Recognition of a glycine-rich loop in a DUF6970 domain

An isoleucine, set in a loop among glycines and a serine, is the most distinctive residue of this site on a DUF6970 domain-containing protein from Bacteroidota. Its small neighbours leave backbone groups open to hydrogen bonding, and nearby strands offer a phenylalanine and a threonine. The binder is a 94-residue miniprotein. Every structure and every effect on binding described here comes from computation rather than experiment.

Target sequence: MKRYIILIIGLSIVYISSCQKLNIEKGTPKCITSLIKDFDNSQNCMDSVNVKKYSFQGKIVYVFNPGICGADMTSEVVDYNCNSLGFLGGISGNTIINCEDFSHAKFESVTWEKK

Starting binder sequence: SLEKFLSLVDDEDIRRLFRYMYKYQGLSPSQKRYSEYIGKDIVDFFERIKSKFSDKKERKKIKKAFEKMLKEFEKNGANPHVISAIKKIIKLLD

Structure prediction before any mutation:
């Protein structure tokens, strides 16, 4: 079962990789998918680069994590309409988005991760 | 060079801030939201650490270091939000 599913997914990924398709979570807004494509192309880091979906202040938001290859890295928080809500981290270690600590956000899923 | 500015100060938080500003000095202003955040982030970090610089002589030394960095960054056409952040920090140092 697990090996059979991995083999089928692996074959599909190989064909999609030959066509340069990203593995983005189904149901992701098109504008977020476009931002992920641009983000993937702009990131040189290959370690812990991803986009994660959260529920925050009653809305779905996406956190764009640039990985752990540098010090004081920043993660942009984007709403489901692709409006920037601000940035987490940086040298100040910011945790506040829209007047609330982002630690209150509920993790939902990994929308995409760089391989 | 960054090493020149690091040698002007003894405080590790100020040195960390200098490295951060040097990293982003060339950030394109066309990345408007990111550029604005970086400028704000620099000032916010300084605001958090400034209370430890109660000694007038130390503040003057740090202020002079920022003034030299400002002069170099302006000469090199650095990101305007980084430049603005340095100017704000200089005012906070008297």

From the binder's second helix, Arg16, Leu17 and Tyr20 gather around target Ile91, and Arg16 forms a salt bridge with target Asp72. From the third helix, Tyr34 and Tyr37 lie against target Phe87, while Asp41, Phe45 and Arg48 meet the loop around target Ser92. Each step makes replacements in the working design, the best binder so far, and is compared with it.

The first step is Arg48Ile, and predicted binding improves. The arginine, on the third helix, rests against target Ser92 and hydrogen-bonds to its backbone, whereas the isoleucine only grazes it. The contacts do not explain the gain, and the replacement is kept.

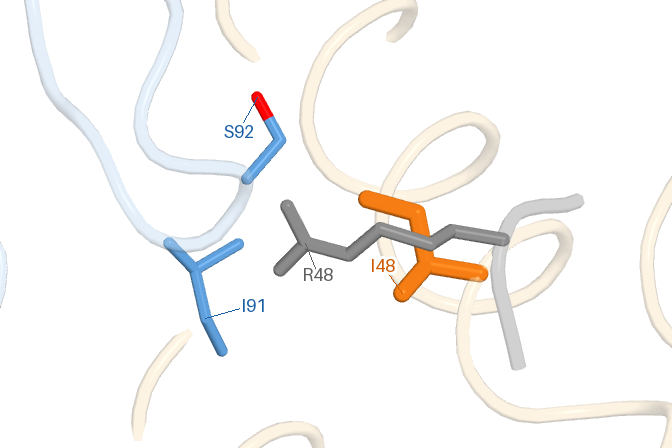
Arg48Ile near target Ile91 and Ser92, with the old side chain in gray, the new one in orange and target residues in blue. The close-ups each come from a single predicted structure, whose polar contacts are dashed; the text follows the consensus of the predictions, so the two can differ.

The Arg33Lys variant is assessed next, and its predicted binding is judged better. In the working design, the arginine merely brushes target Ser84 and Phe87. The lysine hydrogen-bonds to the backbone of Ser84, perhaps because its compact amino group reaches the carbonyl more easily. Lys33 is carried forward.

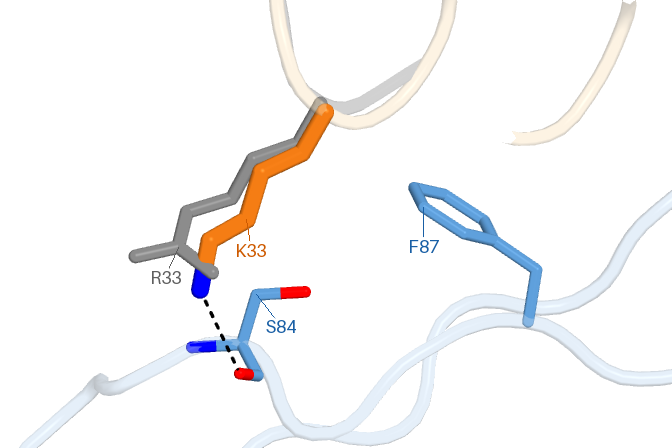
Arg33Lys beside target Ser84 and Phe87.

In silico, the affinity of the Tyr37Phe variant declines sharply. The tyrosine lies against target Phe87 and Asn94 and hydrogen-bonds to the backbone of Gly89. Without its hydroxyl, the binder cannot be placed reliably, which suggests that the bond helps position this version of it. Tyr37 stays.

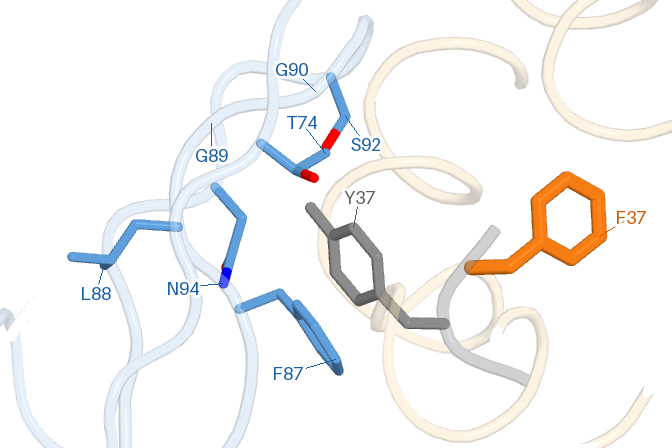
Tyr37Phe, overlaid on the earlier pose, near target Phe87, Gly89 and Asn94.

With Arg16Met, Lys33Arg and Asp41Arg together, the binder is expected to bind far more weakly, and its placement becomes uncertain. The replacements remove the salt bridge to target Asp72, the lysine that bonds to Ser84, and the aspartate that bonds to Ser92 and the Ile91 backbone. Arginine cannot accept hydrogen bonds as aspartate does, but no one replacement can be blamed. All are discarded.

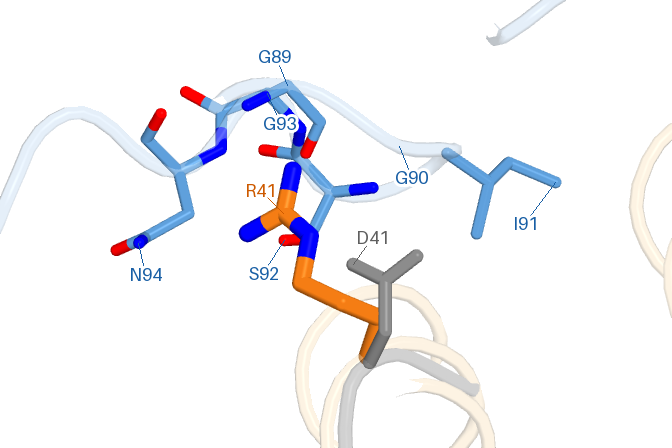
Asp41Arg, overlaid on the earlier pose, at target Gly90, Ile91 and Ser92.

For Tyr20His, Tyr37His and Asp44Gly combined, predicted affinity is much lower. Of the tyrosines' contacts, His20 retains only target Ile91 and His37 only Phe87. Position 44 skims Ser92 as before, while the hydrogen bonds from binder Lys33 and Tyr34 disappear. Smaller rings and a helix-loosening glycine may all contribute, and the set is dropped.

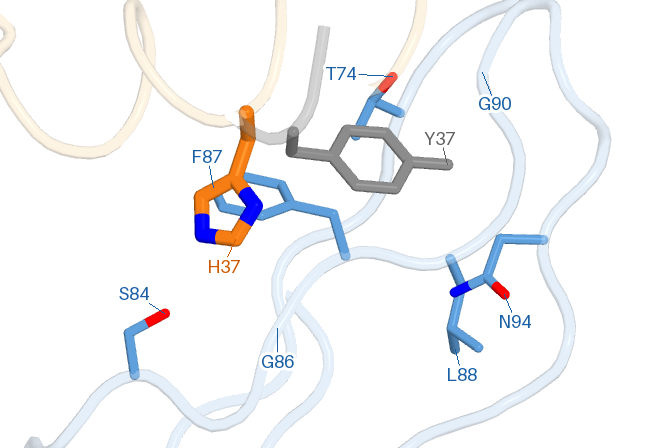
Tyr37His near target Thr74, Phe87 and Asn94.

The next step is Tyr34Leu, and predicted binding is far worse. The tyrosine hydrogen-bonds to target Thr74 and lies against both Thr74 and Phe87, on the strands. Leucine has neither hydroxyl nor flat ring, a plausible reason why no dependable complex emerges. Tyr34 is retained.

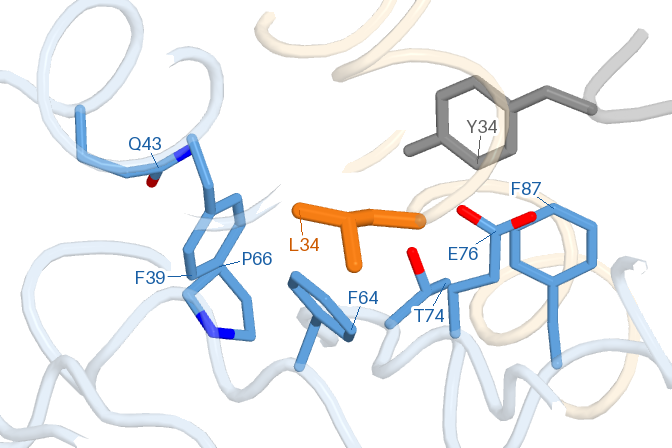
Tyr34Leu, overlaid on the earlier pose, near target Thr74 and Phe87.

The Tyr37Leu variant is compared with the working design, and its modelled binding is judged much worse. Leucine still meets target Phe87 but loses Asn94 and the bond to Gly89, and binder Lys33 releases Ser84. A shorter aliphatic side chain appears unable to span this surface, and it is set aside.

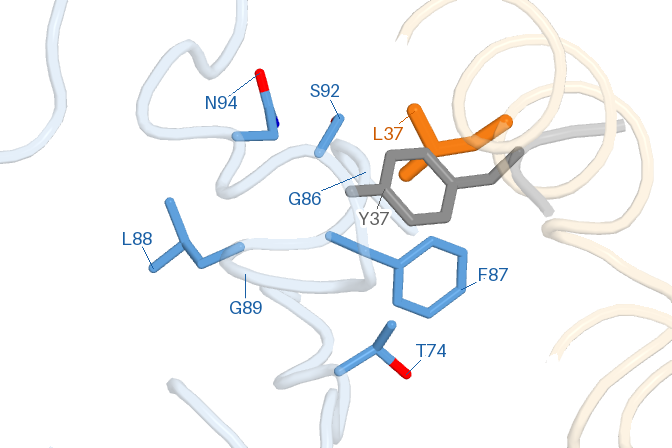
Tyr37Leu near target Phe87, Gly89 and Asn94.

In silico, the variant with Phe18Leu, Tyr37Phe and Asp44Ile improves in affinity. Position 18 has no lasting target contact either way. Phe37 keeps Phe87 and Asn94 without the Gly89 bond, and Ile44 settles against Ser92, which the aspartate hardly reached. Binder Tyr20 gains a hydrogen bond to the Ile91 backbone, while Ile48 loses its hold on Ser92. Since Tyr37Phe alone fared badly, its companions evidently compensate, possibly through the packing of Ile44, though neither is tested separately. This variant becomes the working design.

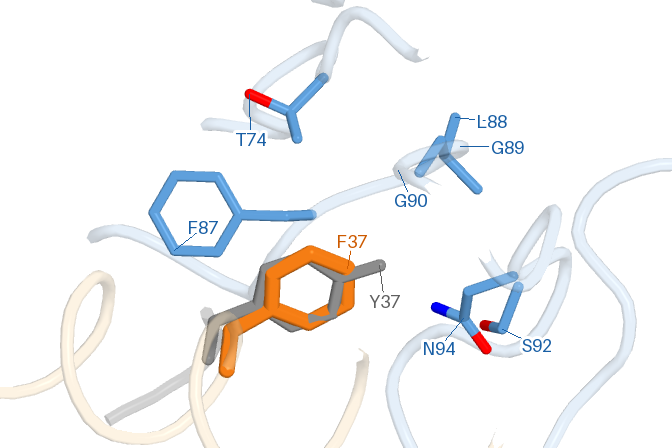
Tyr37Phe near target Phe87, Gly89 and Asn94.

With Tyr24Arg, the binder is predicted to bind far more weakly, and no trustworthy arrangement is found. The tyrosine, on the second helix, makes only glancing contact with target Thr74, too little to explain the result. It may support neighbouring binder side chains, and it stays.

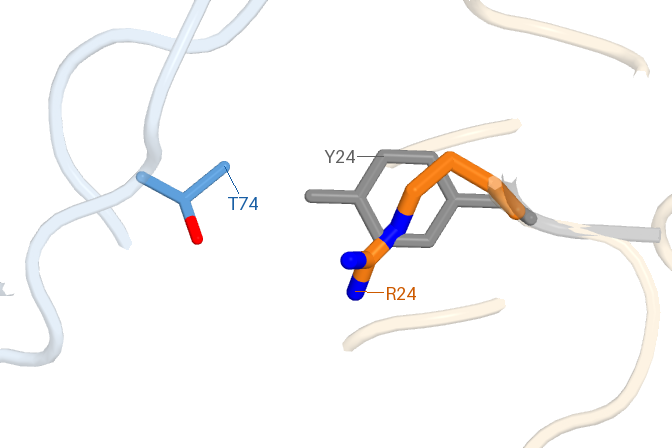
Tyr24Arg, overlaid on the earlier pose, near target Thr74.

When Tyr34Leu is tried in the present working design, computed affinity is much lower. Leucine gives up target Thr74 and Phe87 and finds no stable partner. The binder shifts, losing the hydrogen bonds from its Tyr20 and Lys33. Two backgrounds now suggest that this tyrosine fixes the binder's orientation, and it is again retained.

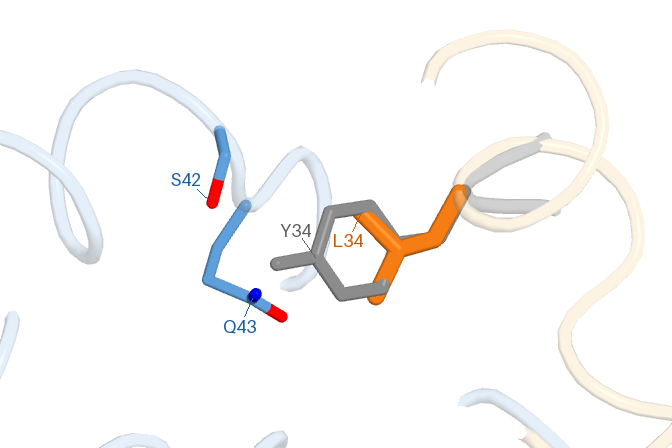
Tyr34Leu near target Ser42 and Gln43, with the old binder overlaid on the new pose.

The following step is Asp41Asn, and predicted binding is far worse. Asparagine preserves the aspartate's hydrogen bonds to target Ile91 and Ser92 and adds one to the Gly89 backbone. Binder Phe37 gains contact with Thr74, but Tyr20 loses its bond to Ile91. These contacts hardly account for so large a fall; a charged carboxylate may simply be the stronger partner for the loop's backbone amides. Asp41 remains.

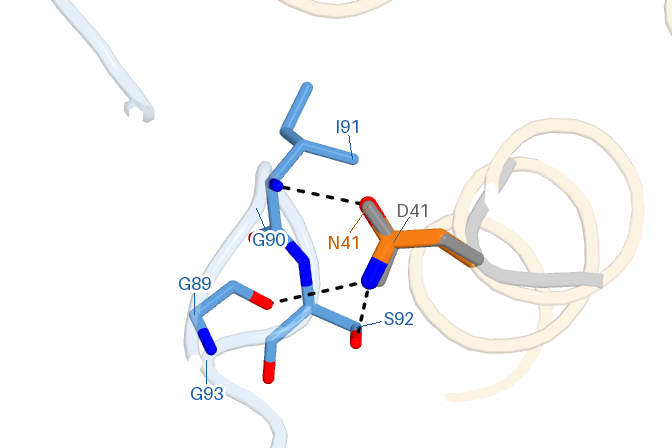
Asp41Asn at target Gly89, Gly90, Ile91 and Ser92.

The Lys23Arg variant is assessed, and its predicted binding is judged about equivalent. The lysine, on the second helix, lightly touches target Ala71 and Met73, and arginine forms a hydrogen bond to the Ala71 backbone. At the edge of the site, such a bond may do little more than replace one to water. It is not adopted.

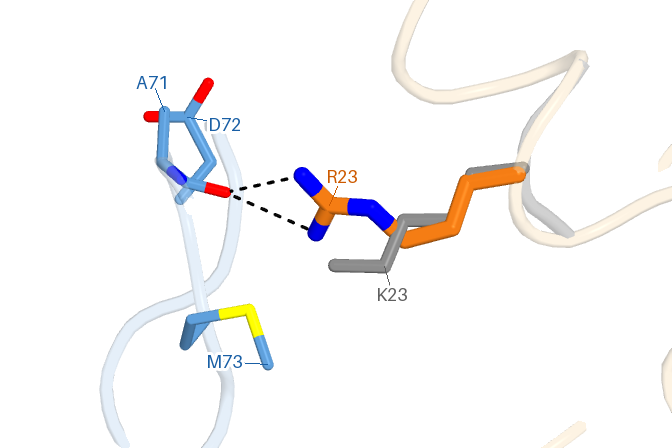
Lys23Arg beside target Ala71, Asp72 and Met73.

In silico, the affinity of the Met21Ala, Lys23Arg and Ser54Lys variant is roughly on par with the working design. Arg23 again bonds to target Ala71, and binder Phe37 picks up Thr74. Positions 21 and 54, the latter in a loop, make no persistent target contact before or after, which fits the neutral result. Nothing is carried forward.

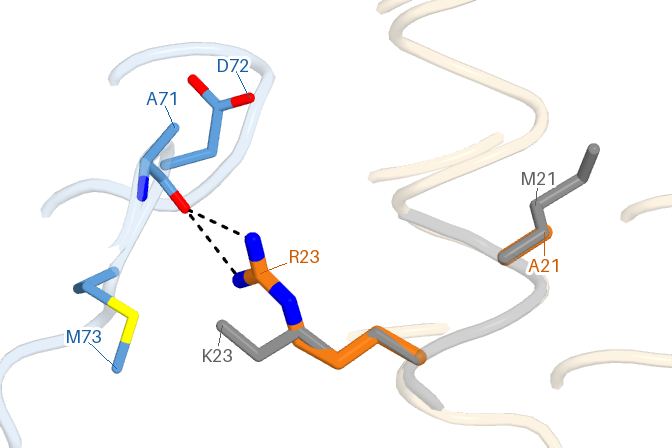
Lys23Arg and Met21Ala, with target Ala71, Asp72 and Met73.

With Gly39Ala, the binder is expected to bind about as strongly as before. Neither residue engages the target from this part of the third helix. Alanine generally stabilizes helices, but no benefit to binding shows here, and Gly39 stays.

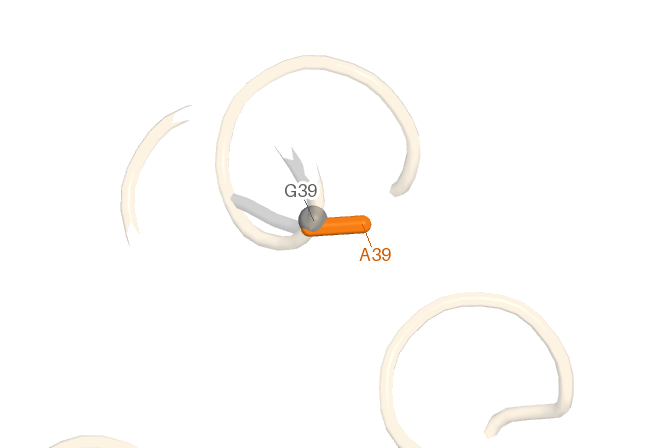
Gly39Ala, with no target residue close enough to be drawn.

For Arg16Tyr, Leu17Ala and Phe37Tyr together, predicted affinity is far lower, and the binder's position is unresolved. The salt bridge to target Asp72 is forfeited, and both Arg16 and Leu17 are taken from around Ile91. These changes are likelier causes than Tyr37, which served earlier designs against Phe87, but the step does not separate them. The set is rejected.

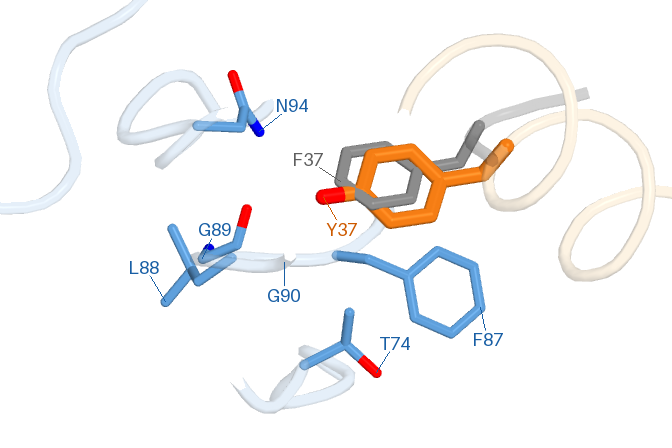
Phe37Tyr near target Phe87, Gly89 and Asn94.

The next step joins Lys23Arg, Ser28Pro and Ile48Arg, and predicted binding is about the same. The arginines hydrogen-bond to the backbones of target Ala71 and Ser92 respectively, while loop position 28 stays clear of the target. Binder Phe37 adds contact with Thr74, and Asp41 with Ser92. Restoring Arg48 carries no net cost in this company, so the earlier advantage of isoleucine may depend on context. The working design is unchanged.

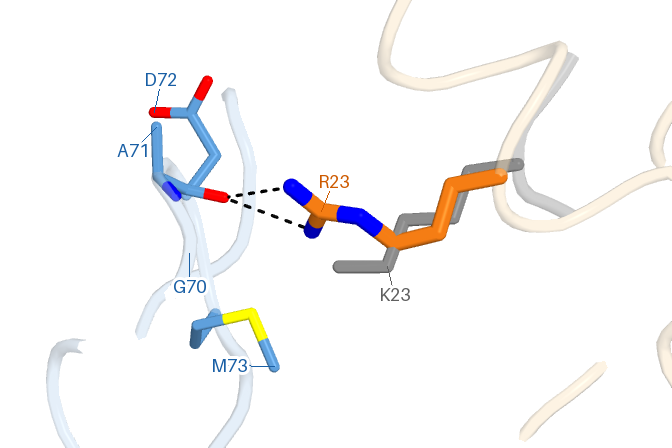
Lys23Arg near target Gly70, Ala71, Asp72 and Met73.

The Leu17Lys variant is compared with the working design, and its modelled binding is judged far worse, with no credible docking. Leucine lies against target Ile91, one hydrocarbon side chain on another. Lysine would bring a charge into that contact, probably at a high cost in lost hydration. Leu17 is kept.

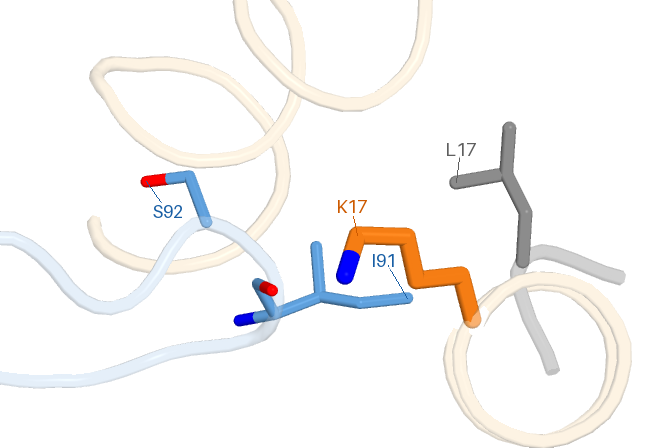
Leu17Lys, overlaid on the earlier pose, near target Ile91 and Ser92.

In silico, the affinity of the Lys23Asn, Lys33Ala and Tyr34Phe variant drops steeply, and the complex is no longer well defined. Position 23 had only slight contact with target Ala71 and Met73, but the other replacements remove the groups that hydrogen-bond to Ser84 and Thr74. That loss is a reasonable explanation, although the individual shares are unknown. None is adopted.

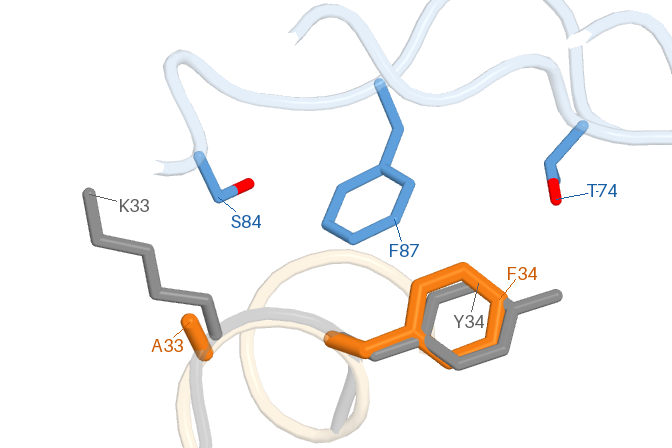
Tyr34Phe and Lys33Ala, overlaid on the earlier pose, near target Thr74, Ser84 and Phe87.

The best design overall comes from the eighth step and carries Phe18Leu, Arg33Lys, Tyr37Phe, Asp44Ile and Arg48Ile. It is predicted to bind far better than the starting design, and its interface is modelled with confidence.

Final binder sequence: SLEKFLSLVDDEDIRRLLRYMYKYQGLSPSQKKYSEFIGKDIVIFFEIIKSKFSDKKERKKIKKAFEKMLKEFEKNGANPHVISAIKKIIKLLD

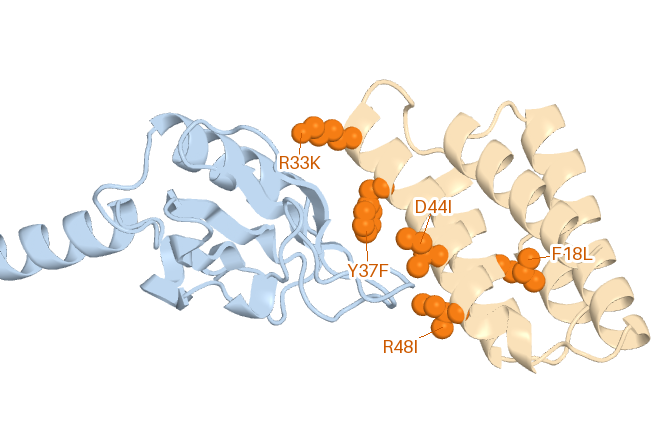
The final complex, with the target in pale blue, the binder in pale orange and side chains that differ from the start as orange spheres.

The predictions favor a binder that surrounds target Ile91 with nonpolar surface, supplied by Leu17, Tyr20 and Phe45, while Arg16 pairs with target Asp72. They favor aspartate at binder position 41 to meet the loop backbone and Ser92, with Ile44 packed alongside. Toward the strands, they favor tyrosine at 34 for target Thr74 and Phe87, and lysine at 33 for the nearby Ser84 backbone. Position 37 does best with a large aromatic ring against Phe87 and Asn94, phenylalanine succeeding only in the company of Leu18 and Ile44.

The predictions disfavor lysine at 17, arginine at 24, leucine at 34 or 37, and even the conservative asparagine at 41. Positions 21, 23, 28, 39 and 54 tolerate some change, and extra hydrogen bonds at the rim bring no computed gain on this target.